Client: The target is the anti-sigma factor antagonist from Micromonospora: MSVVGDRFVSMEQRDDRLHMEITVADHAVEMRATGEVDIATVGAFRSALWAAPARPALRLDLSGVSLLSAAGVRALVAAHLRVRARGGELVLLRPDPVVERVLRATGLHRVIPIVDPCSDRELVPC

The starting antibody Fv, with heavy (HC) and light (LC) chains each numbered sequentially, is: VH: QVQLQQPGAELVKPGTSMKLSCKASGYDIAGDFMHWVKQRPGQGLEWIGMIQANLGYIKYNENFKSKATLTVDKSSSTAYMQFSSLTSEDSAVYYCVRDGDDEDSSSFIFLYWGQGTTLTVSS VL: DIVLTQSPASLAVSLGQRATISCRASESVIWRGEIGLHWYQQKPGQPPKLLIFRASTLQSGIPVRFSGSGSRTDFTLTINPVEADDVATYYCHQGLPAPLTFGSGTKLEIK

Predicted starting complex, target first:
Amino acid sequence: MSVVGDRFVSMEQRDDRLHMEITVADHAVEMRATGEVDIATVGAFRSALWAAPARPALRLDLSGVSLLSAAGVRALVAAHLRVRARGGELVLLRPDPVVERVLRATGLHRVIPIVDPCSDRELVPC
Amino acid sequence: QVQLQQPGAELVKPGTSMKLSCKASGYDIAGDFMHWVKQRPGQGLEWIGMIQANLGYIKYNENFKSKATLTVDKSSSTAYMQFSSLTSEDSAVYYCVRDGDDEDSSSFIFLYWGQGTTLTVSS
Amino acid sequence: DIVLTQSPASLAVSLGQRATISCRASESVIWRGEIGLHWYQQKPGQPPKLLIFRASTLQSGIPVRFSGSGSRTDFTLTINPVEADDVATYYCHQGLPAPLTFGSGTKLEIK
Repeated sequence: MSVVGDRFVSMEQRDDRLHMEITVADHAVEMRATGEVDIATVGAFRSALWAAPARPALRLDLSGVSLLSAAGVRALVAAHLRVRARGGELVLLRPDPVVERVLRATGLHRVIPIVDPCSDRELVPC
Repeated sequence: QVQLQQPGAELVKPGTSMKLSCKASGYDIAGDFMHWVKQRPGQGLEWIGMIQANLGYIKYNENFKSKATLTVDKSSSTAYMQFSSLTSEDSAVYYCVRDGDDEDSSSFIFLYWGQGTTLTVSS
Repeated sequence: DIVLTQSPASLAVSLGQRATISCRASESVIWRGEIGLHWYQQKPGQPPKLLIFRASTLQSGIPVRFSGSGSRTDFTLTINPVEADDVATYYCHQGLPAPLTFGSGTKLEIK
């Protein structure tokens, strides 16, 4: 389902354990993942990341993600490379502590920006 | 104990290709980033690139993208850098480097260095 | 790319005196609150050896006479007092983002 114009395109991809929301704007794709990213759901995760149109930023909110498997981490690397090849930047937002530990243990935090707006030098109020 | 073993020297002719090896012990080579660094005699250090096999991630310095290919063989615990078409400008010492083991650090901190391979490209 | 400019290129210091080596980055090397500037010592025929990471944290096994300071773009390595074993070339290093870069080096000699 899509809304005509540049303000909003809403797409839902559901698996029993993963829900993806996508909002497309002029300067960014805003994406939110909710649930678990594992071998059974990673196909839906990749498909949603692939479907994002090219924008200067792809902002992926991970605050609703309770599990991120090695397959999910590899899907994020692939998305990062694709977004960069199209002139944009993948940014990961608000991973919970368990997911952030996975990102750090794999080293992904060294190659994909992880942003918490409250802690950045952008002076955004919490 | 983390160790990176490299051949001490290699002598090759111009125009050939060659693969430099770096055998890792004391950790899982596929689970960490491996870096490669060039140093010409009496000169400074140049970062060539990095590879992390479990992530499927490779990043090159633009100056080396057409010159070098990085791979990891998990079964032999060995990292490789393969050169295309060597010239005398490729004569240098080449180091493999594993960064420090700190999950809380984002920055690459070059803690573990191989002894370096002195590559001489001469006819 | 972040360019690291070291000064001086060479430095002669008497035993027991202070040596000061500067590294200036063309852009801030602070990445998400972490200082990505590191210092190495290299003696002839050897790989570089980590001295100080994140500008000021001393690596295990390195003598306390080595210290580092600085922030954002201006960094200093201090050796006090200088000993004969400190004759080497010193490099600063920017460890994030890629491409990773090094300063051109500073050779330390004893007068």

Consultant: All structures and binding effects here are computed predictions, not measurements, and may be mistaken.

Client: What happens with HC Leu55 to Asp plus HC Tyr57 to His?

Consultant: Predicted affinity falls sharply. Leu55 originally rests against target Val77, and Tyr57 against target Val111. The variant has no reliable pose, so its contacts are unknown. Polar replacements may suit this hydrophobic patch poorly, though neither can be blamed alone.

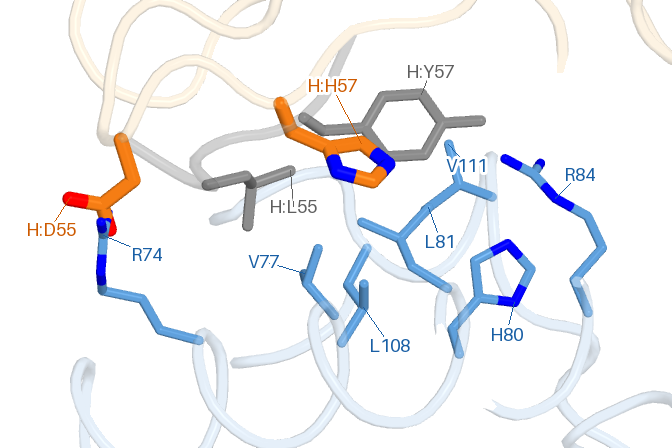
HC Leu55 to Asp and Tyr57 to His are overlaid on the earlier pose near target Val77 and Val111, with old side chains gray, new ones orange and target residues blue. Dashes in these pictures mark polar contacts in a single prediction; the discussion ignores those that don't recur across predictions.

Client: And HC Asn54 to Gly?

Consultant: Predicted affinity holds steady. A backbone hydrogen bond to target Arg74 fades, while HC Leu55 and Glu103 gain contacts that may compensate. The starting design remains the incumbent.

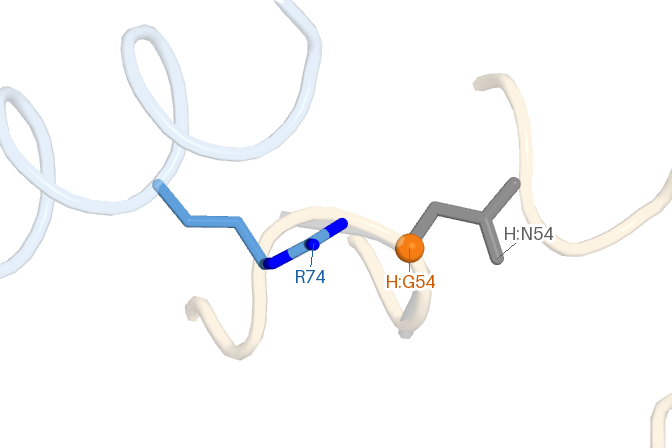
HC Asn54 to Gly is shown beside target Arg74.

Client: What about HC Glu103 to Pro with HC Ser106 to Asn?

Consultant: The pair is predicted to stabilize the complex and becomes the incumbent. Glu103 lay against target Ala105; proline instead leans on target Arg104, with backbone hydrogen bonds to Arg104 and His109. Asn106 hydrogen-bonds to Arg104, which serine only grazed. Proline may stiffen this CDR-H3 loop while the amide extends its reach, but their contributions cannot be separated.

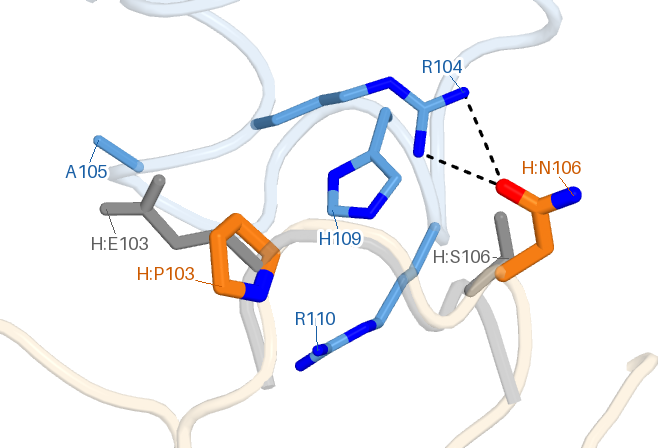
HC Glu103 to Pro and Ser106 to Asn appear with target Arg104, Ala105 and His109.

Client: How does LC Trp31 to Tyr fare?

Consultant: It is expected to enhance affinity greatly and is carried forward. Tryptophan merely brushed target Arg110, whereas tyrosine hydrogen-bonds to the backbone of target Ile114. Neighboring LC Arg32 gains salt bridges to target Glu100 and Asp116, and HC Asp104 a backbone bond to target Arg104, although HC Phe108 leaves target Val111. The smaller, hydroxyl-bearing ring probably lets CDR-L1 settle against the target's loop.

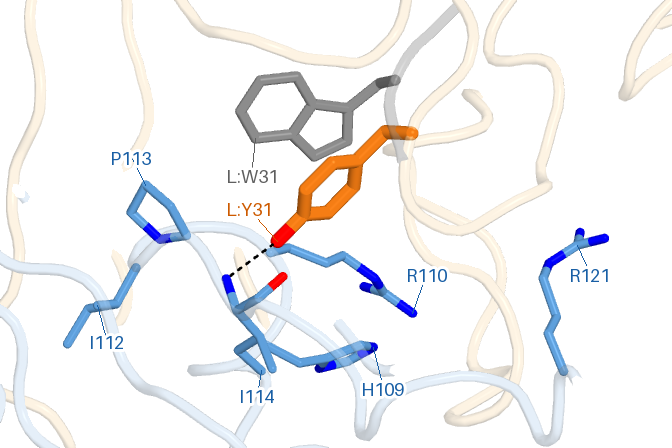
LC Trp31 to Tyr is shown near target Arg110, Pro113 and Ile114.

Client: What comes of HC Asn106 to Trp with HC Ser107 to His?

Consultant: Together they are predicted to destabilize the complex severely. Trp106 lies against target Arg104 and His109 but lacks asparagine's hydrogen bond to Arg104. Position 107 scarcely reaches target Arg110 either way. Added bulk may strain the loop, despite a new salt bridge from HC Asp104 to target Arg104.

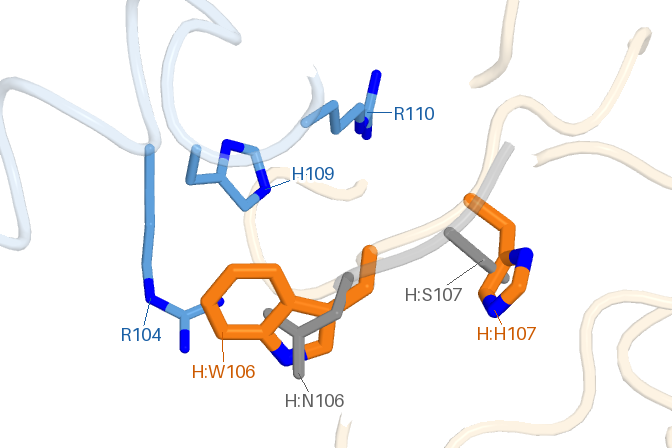
HC Asn106 to Trp and Ser107 to His appear with target Arg104, His109 and Arg110.

Client: And HC Tyr57 to Leu with HC Asn106 to Glu?

Consultant: Predicted affinity drops steeply. Leu57 keeps target Val111 but trades target Leu81 for Val77. Glu106 turns the hydrogen bond with target Arg104 into a salt bridge, which looks attractive on paper. The missing aromatic ring, the longer side chain at 106, or both could be responsible.

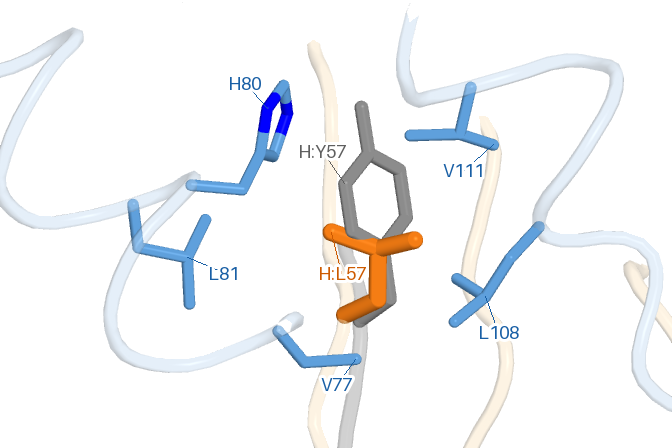
HC Tyr57 to Leu is shown among target Val77, Leu81 and Val111.

Client: What does HC Asn106 to Tyr do alone?

Consultant: It is expected to reduce affinity greatly. Tyrosine retains a hydrogen bond to target Arg104, adds one to Glu100, and lies against Arg104 and His109. However, HC Pro103 loses its hold on Arg104. A larger residue here may disturb the loop's fit, which is consistent with the tryptophan and glutamate variants too.

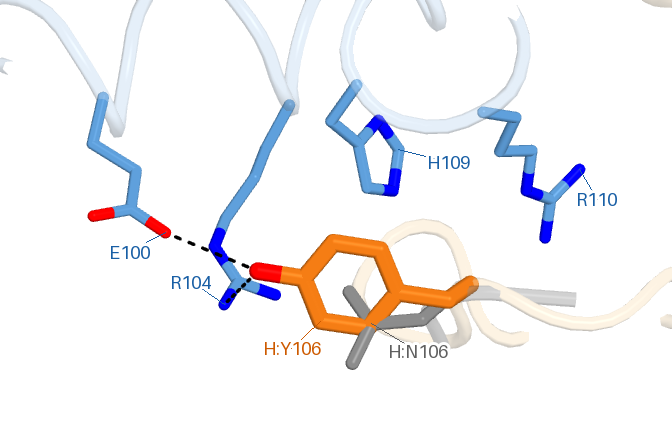
HC Asn106 to Tyr appears with target Glu100, Arg104 and His109.

Client: How about HC Asp99 to Asn?

Consultant: Predicted affinity barely moves, and the incumbent stays. The salt bridge to target Arg110 disappears, but HC Ser107 gains a backbone bond to that arginine and HC Phe108 regains target Val111. The charge seems dispensable, perhaps because these contacts make up for it.

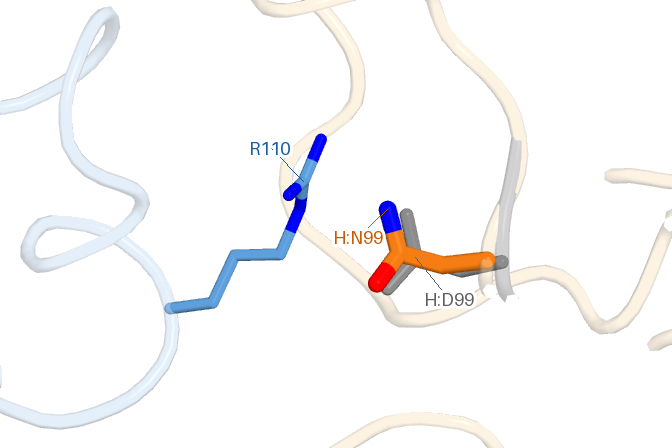
HC Asp99 to Asn is shown beside target Arg110.

Client: What follows from HC Pro103 to Arg with LC Arg32 to Glu?

Consultant: This variant is predicted to destabilize the complex markedly. Arg103 preserves proline's contacts but brings positive charge close to target Arg110. Glu32 forfeits the salt bridges to target Glu100 and Asp116, bonding instead to the Ile114 backbone, while LC Tyr31 loses its own bond there. Both charge changes look unfavorable, and their shares are unknown.

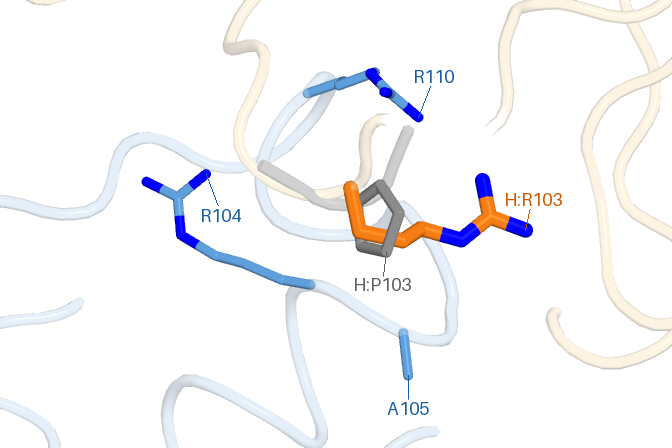
HC Pro103 to Arg appears near target Arg104 and Arg110.

Client: And HC Gly100 to Asp?

Consultant: Expected affinity is essentially unchanged, so it is not kept. Glycine hardly touched target Arg110, and aspartate forms a salt bridge with it. With HC Asp99 already paired there, a second carboxylate may only repay the cost of shedding its water.

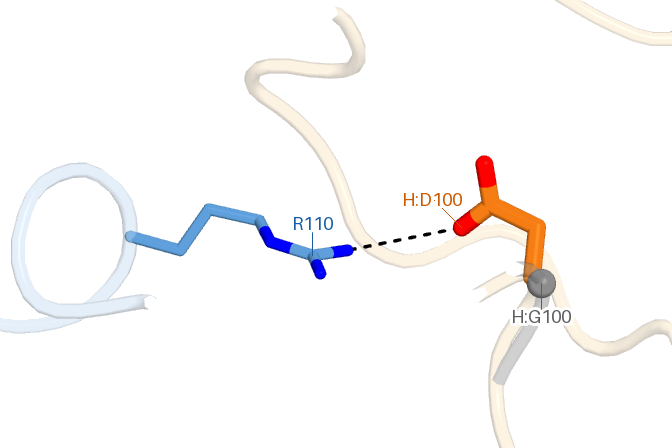
HC Gly100 to Asp is shown beside target Arg110.

Client: What about HC Phe108 to Trp with LC Ala98 to Ser?

Consultant: Predicted affinity rises, making this the incumbent. Trp108 rests on target Arg110 as phenylalanine did and adds a hydrogen bond to its backbone, something an indole NH can donate and a phenyl ring cannot. In CDR-H2, HC Met50 gains contact with target Val111, HC Leu55 with target Leu108, and HC Tyr57 hydrogen-bonds to target His80. LC position 98 has no lasting target contact either way, but an indirect contribution remains possible.

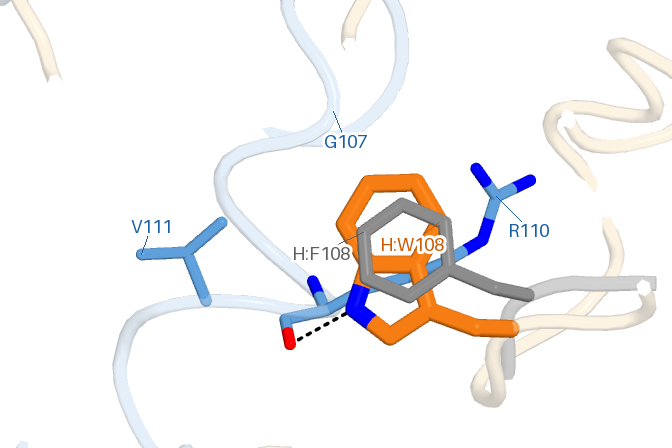
HC Phe108 to Trp appears with target Gly107, Arg110 and Val111.

Client: How does LC Arg32 to Lys compare?

Consultant: It is expected to reduce affinity. Arginine bridged target Glu100 and Asp116 and lay against Ile114; lysine only hydrogen-bonds to the Ile114 backbone. HC Tyr57, Asp104 and Trp108 also lose hydrogen bonds to the target. Positive charge alone seems insufficient, probably because spanning two carboxylates takes arginine's broad guanidinium group.

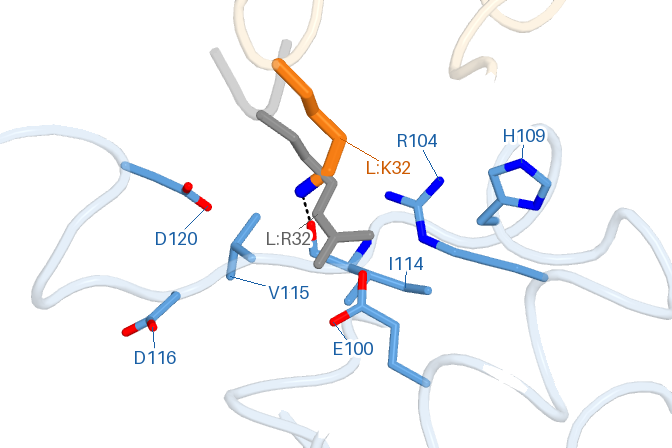
LC Arg32 to Lys is shown with target Glu100, Ile114 and Asp116.

Client: And LC Arg32 to Lys combined with LC Ile35 to Asp?

Consultant: Predicted affinity falls again, with the same salt bridges and hydrogen bonds lost. Neither residue at 35 steadily touches the target, so lysine likely accounts for the decline.

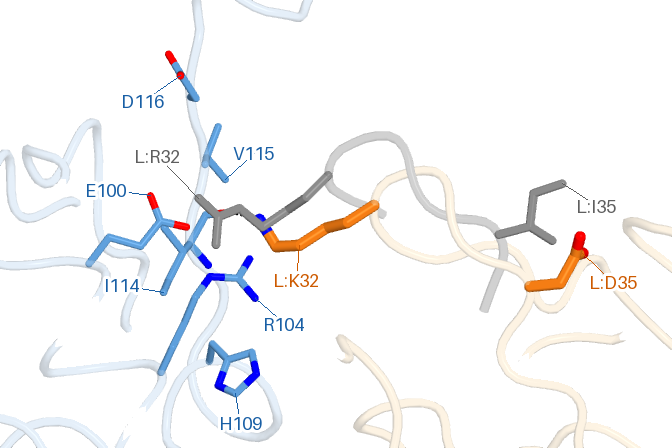
LC Arg32 to Lys and Ile35 to Asp are shown, with target Glu100, Ile114 and Asp116 drawn.

Client: What does HC Asp104 to Ser do?

Consultant: It is predicted to leave the complex about as stable as the incumbent. Both residues hydrogen-bond to target Arg104 through backbone, which may explain why the carboxylate matters little.

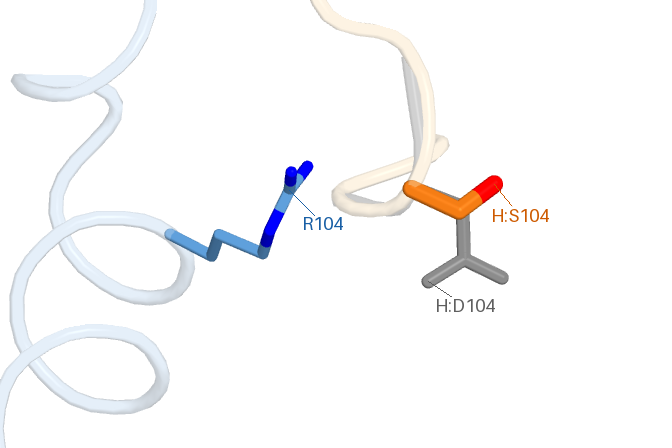
HC Asp104 to Ser appears beside target Arg104.

Client: And HC Gln52 to Lys together with HC Asp104 to Ser?

Consultant: Expected affinity stays level with the incumbent's. Lysine hydrogen-bonds to the backbone of target Thr106, which glutamine only skims in the incumbent, and Ser104 preserves the bond to target Arg104.

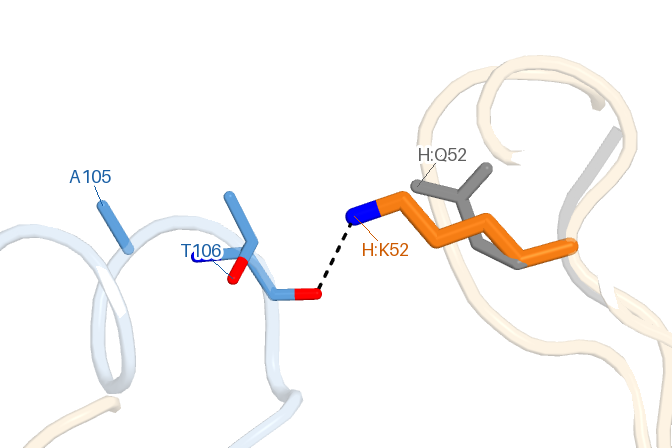
HC Gln52 to Lys is shown near target Ala105 and Thr106.

Client: What about HC Gln52 to Lys by itself?

Consultant: Predicted affinity again shows no real shift, and the incumbent stands. The same bond to target Thr106 forms, and the contacts do not explain why it brings no gain.

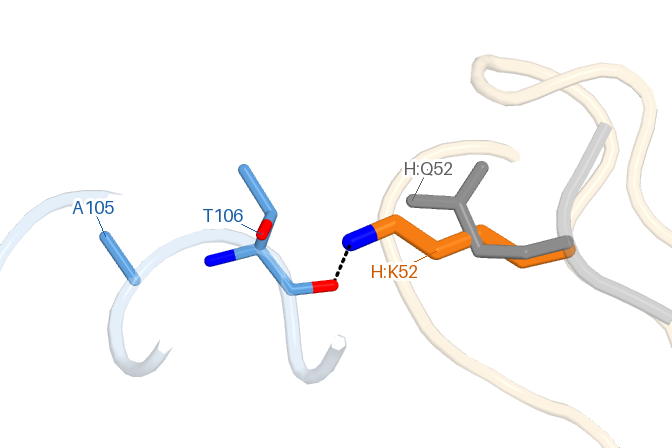
HC Gln52 to Lys alone appears with target Ala105 and Thr106.

Client: And HC Asn54 to Gly with LC Ile35 to Asp?

Consultant: The pair is expected to leave affinity much the same. Neither position now has a persistent target contact, before or after replacement, which probably explains the tolerance.

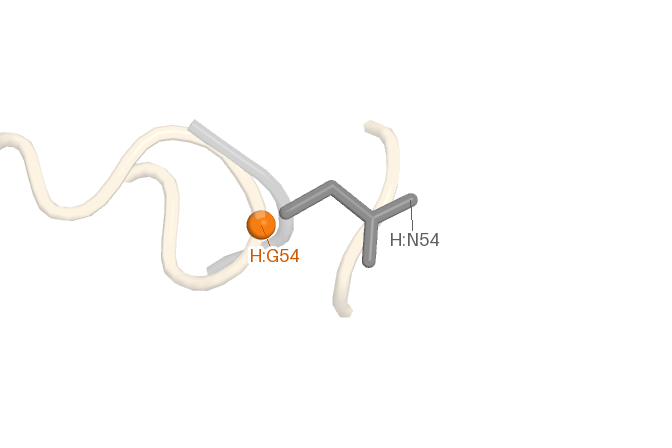
HC Asn54 to Gly is shown with no target residue close enough to draw.

Client: Which design comes out best overall?

Consultant: The incumbent, carrying HC Glu103 to Pro, Ser106 to Asn and Phe108 to Trp, plus LC Trp31 to Tyr and Ala98 to Ser. Its modelled interface is confident, and its predicted affinity is far above the starting design's: VH: QVQLQQPGAELVKPGTSMKLSCKASGYDIAGDFMHWVKQRPGQGLEWIGMIQANLGYIKYNENFKSKATLTVDKSSSTAYMQFSSLTSEDSAVYYCVRDGDDPDSNSWIFLYWGQGTTLTVSS VL: DIVLTQSPASLAVSLGQRATISCRASESVIYRGEIGLHWYQQKPGQPPKLLIFRASTLQSGIPVRFSGSGSRTDFTLTINPVEADDVATYYCHQGLPSPLTFGSGTKLEIK

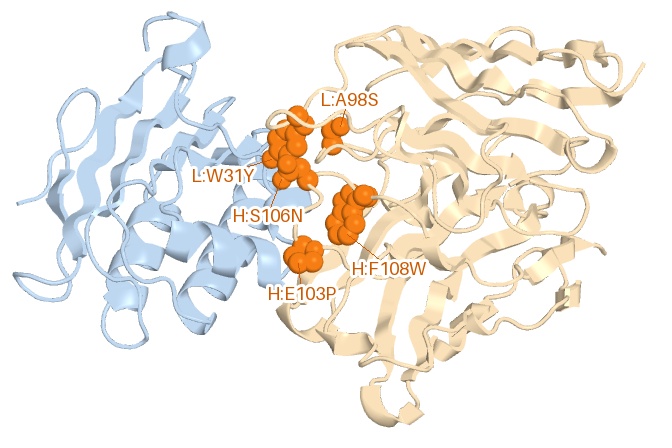
The whole final complex shows the target in pale blue, the binder in pale orange and the replaced side chains as orange spheres.

Client: What does this target want from a binder?

Consultant: The predictions favor a CDR-H3 that meets target Arg104, His109 and Arg110 largely through backbone hydrogen bonds, with proline at HC 103, compact polar asparagine at HC 106 and tryptophan at HC 108. Each of those arrived with a partner replacement, so individual credit is uncertain.

The clearest preferences lie in CDR-L1: tyrosine at LC 31, bonding to the backbone of target His109 and Ile114, and arginine at LC 32, bridging target Glu100 and Asp116. The target's hydrophobic patch of Val77, Leu81, Leu108 and Val111 appears to want nonpolar and aromatic cover, supplied by HC Phe33, Met50, Leu55 and Tyr57.

The predictions argue against larger residues at HC 106 and against giving up LC Arg32, even for lysine. Less directly, they disfavor polar replacements at HC 55 and 57 and positive charge at HC 103. HC 52, 54, 99, 100 and 104 and LC 35 tolerate the replacements tried, and an extra salt bridge or hydrogen bond does not by itself promise higher predicted affinity.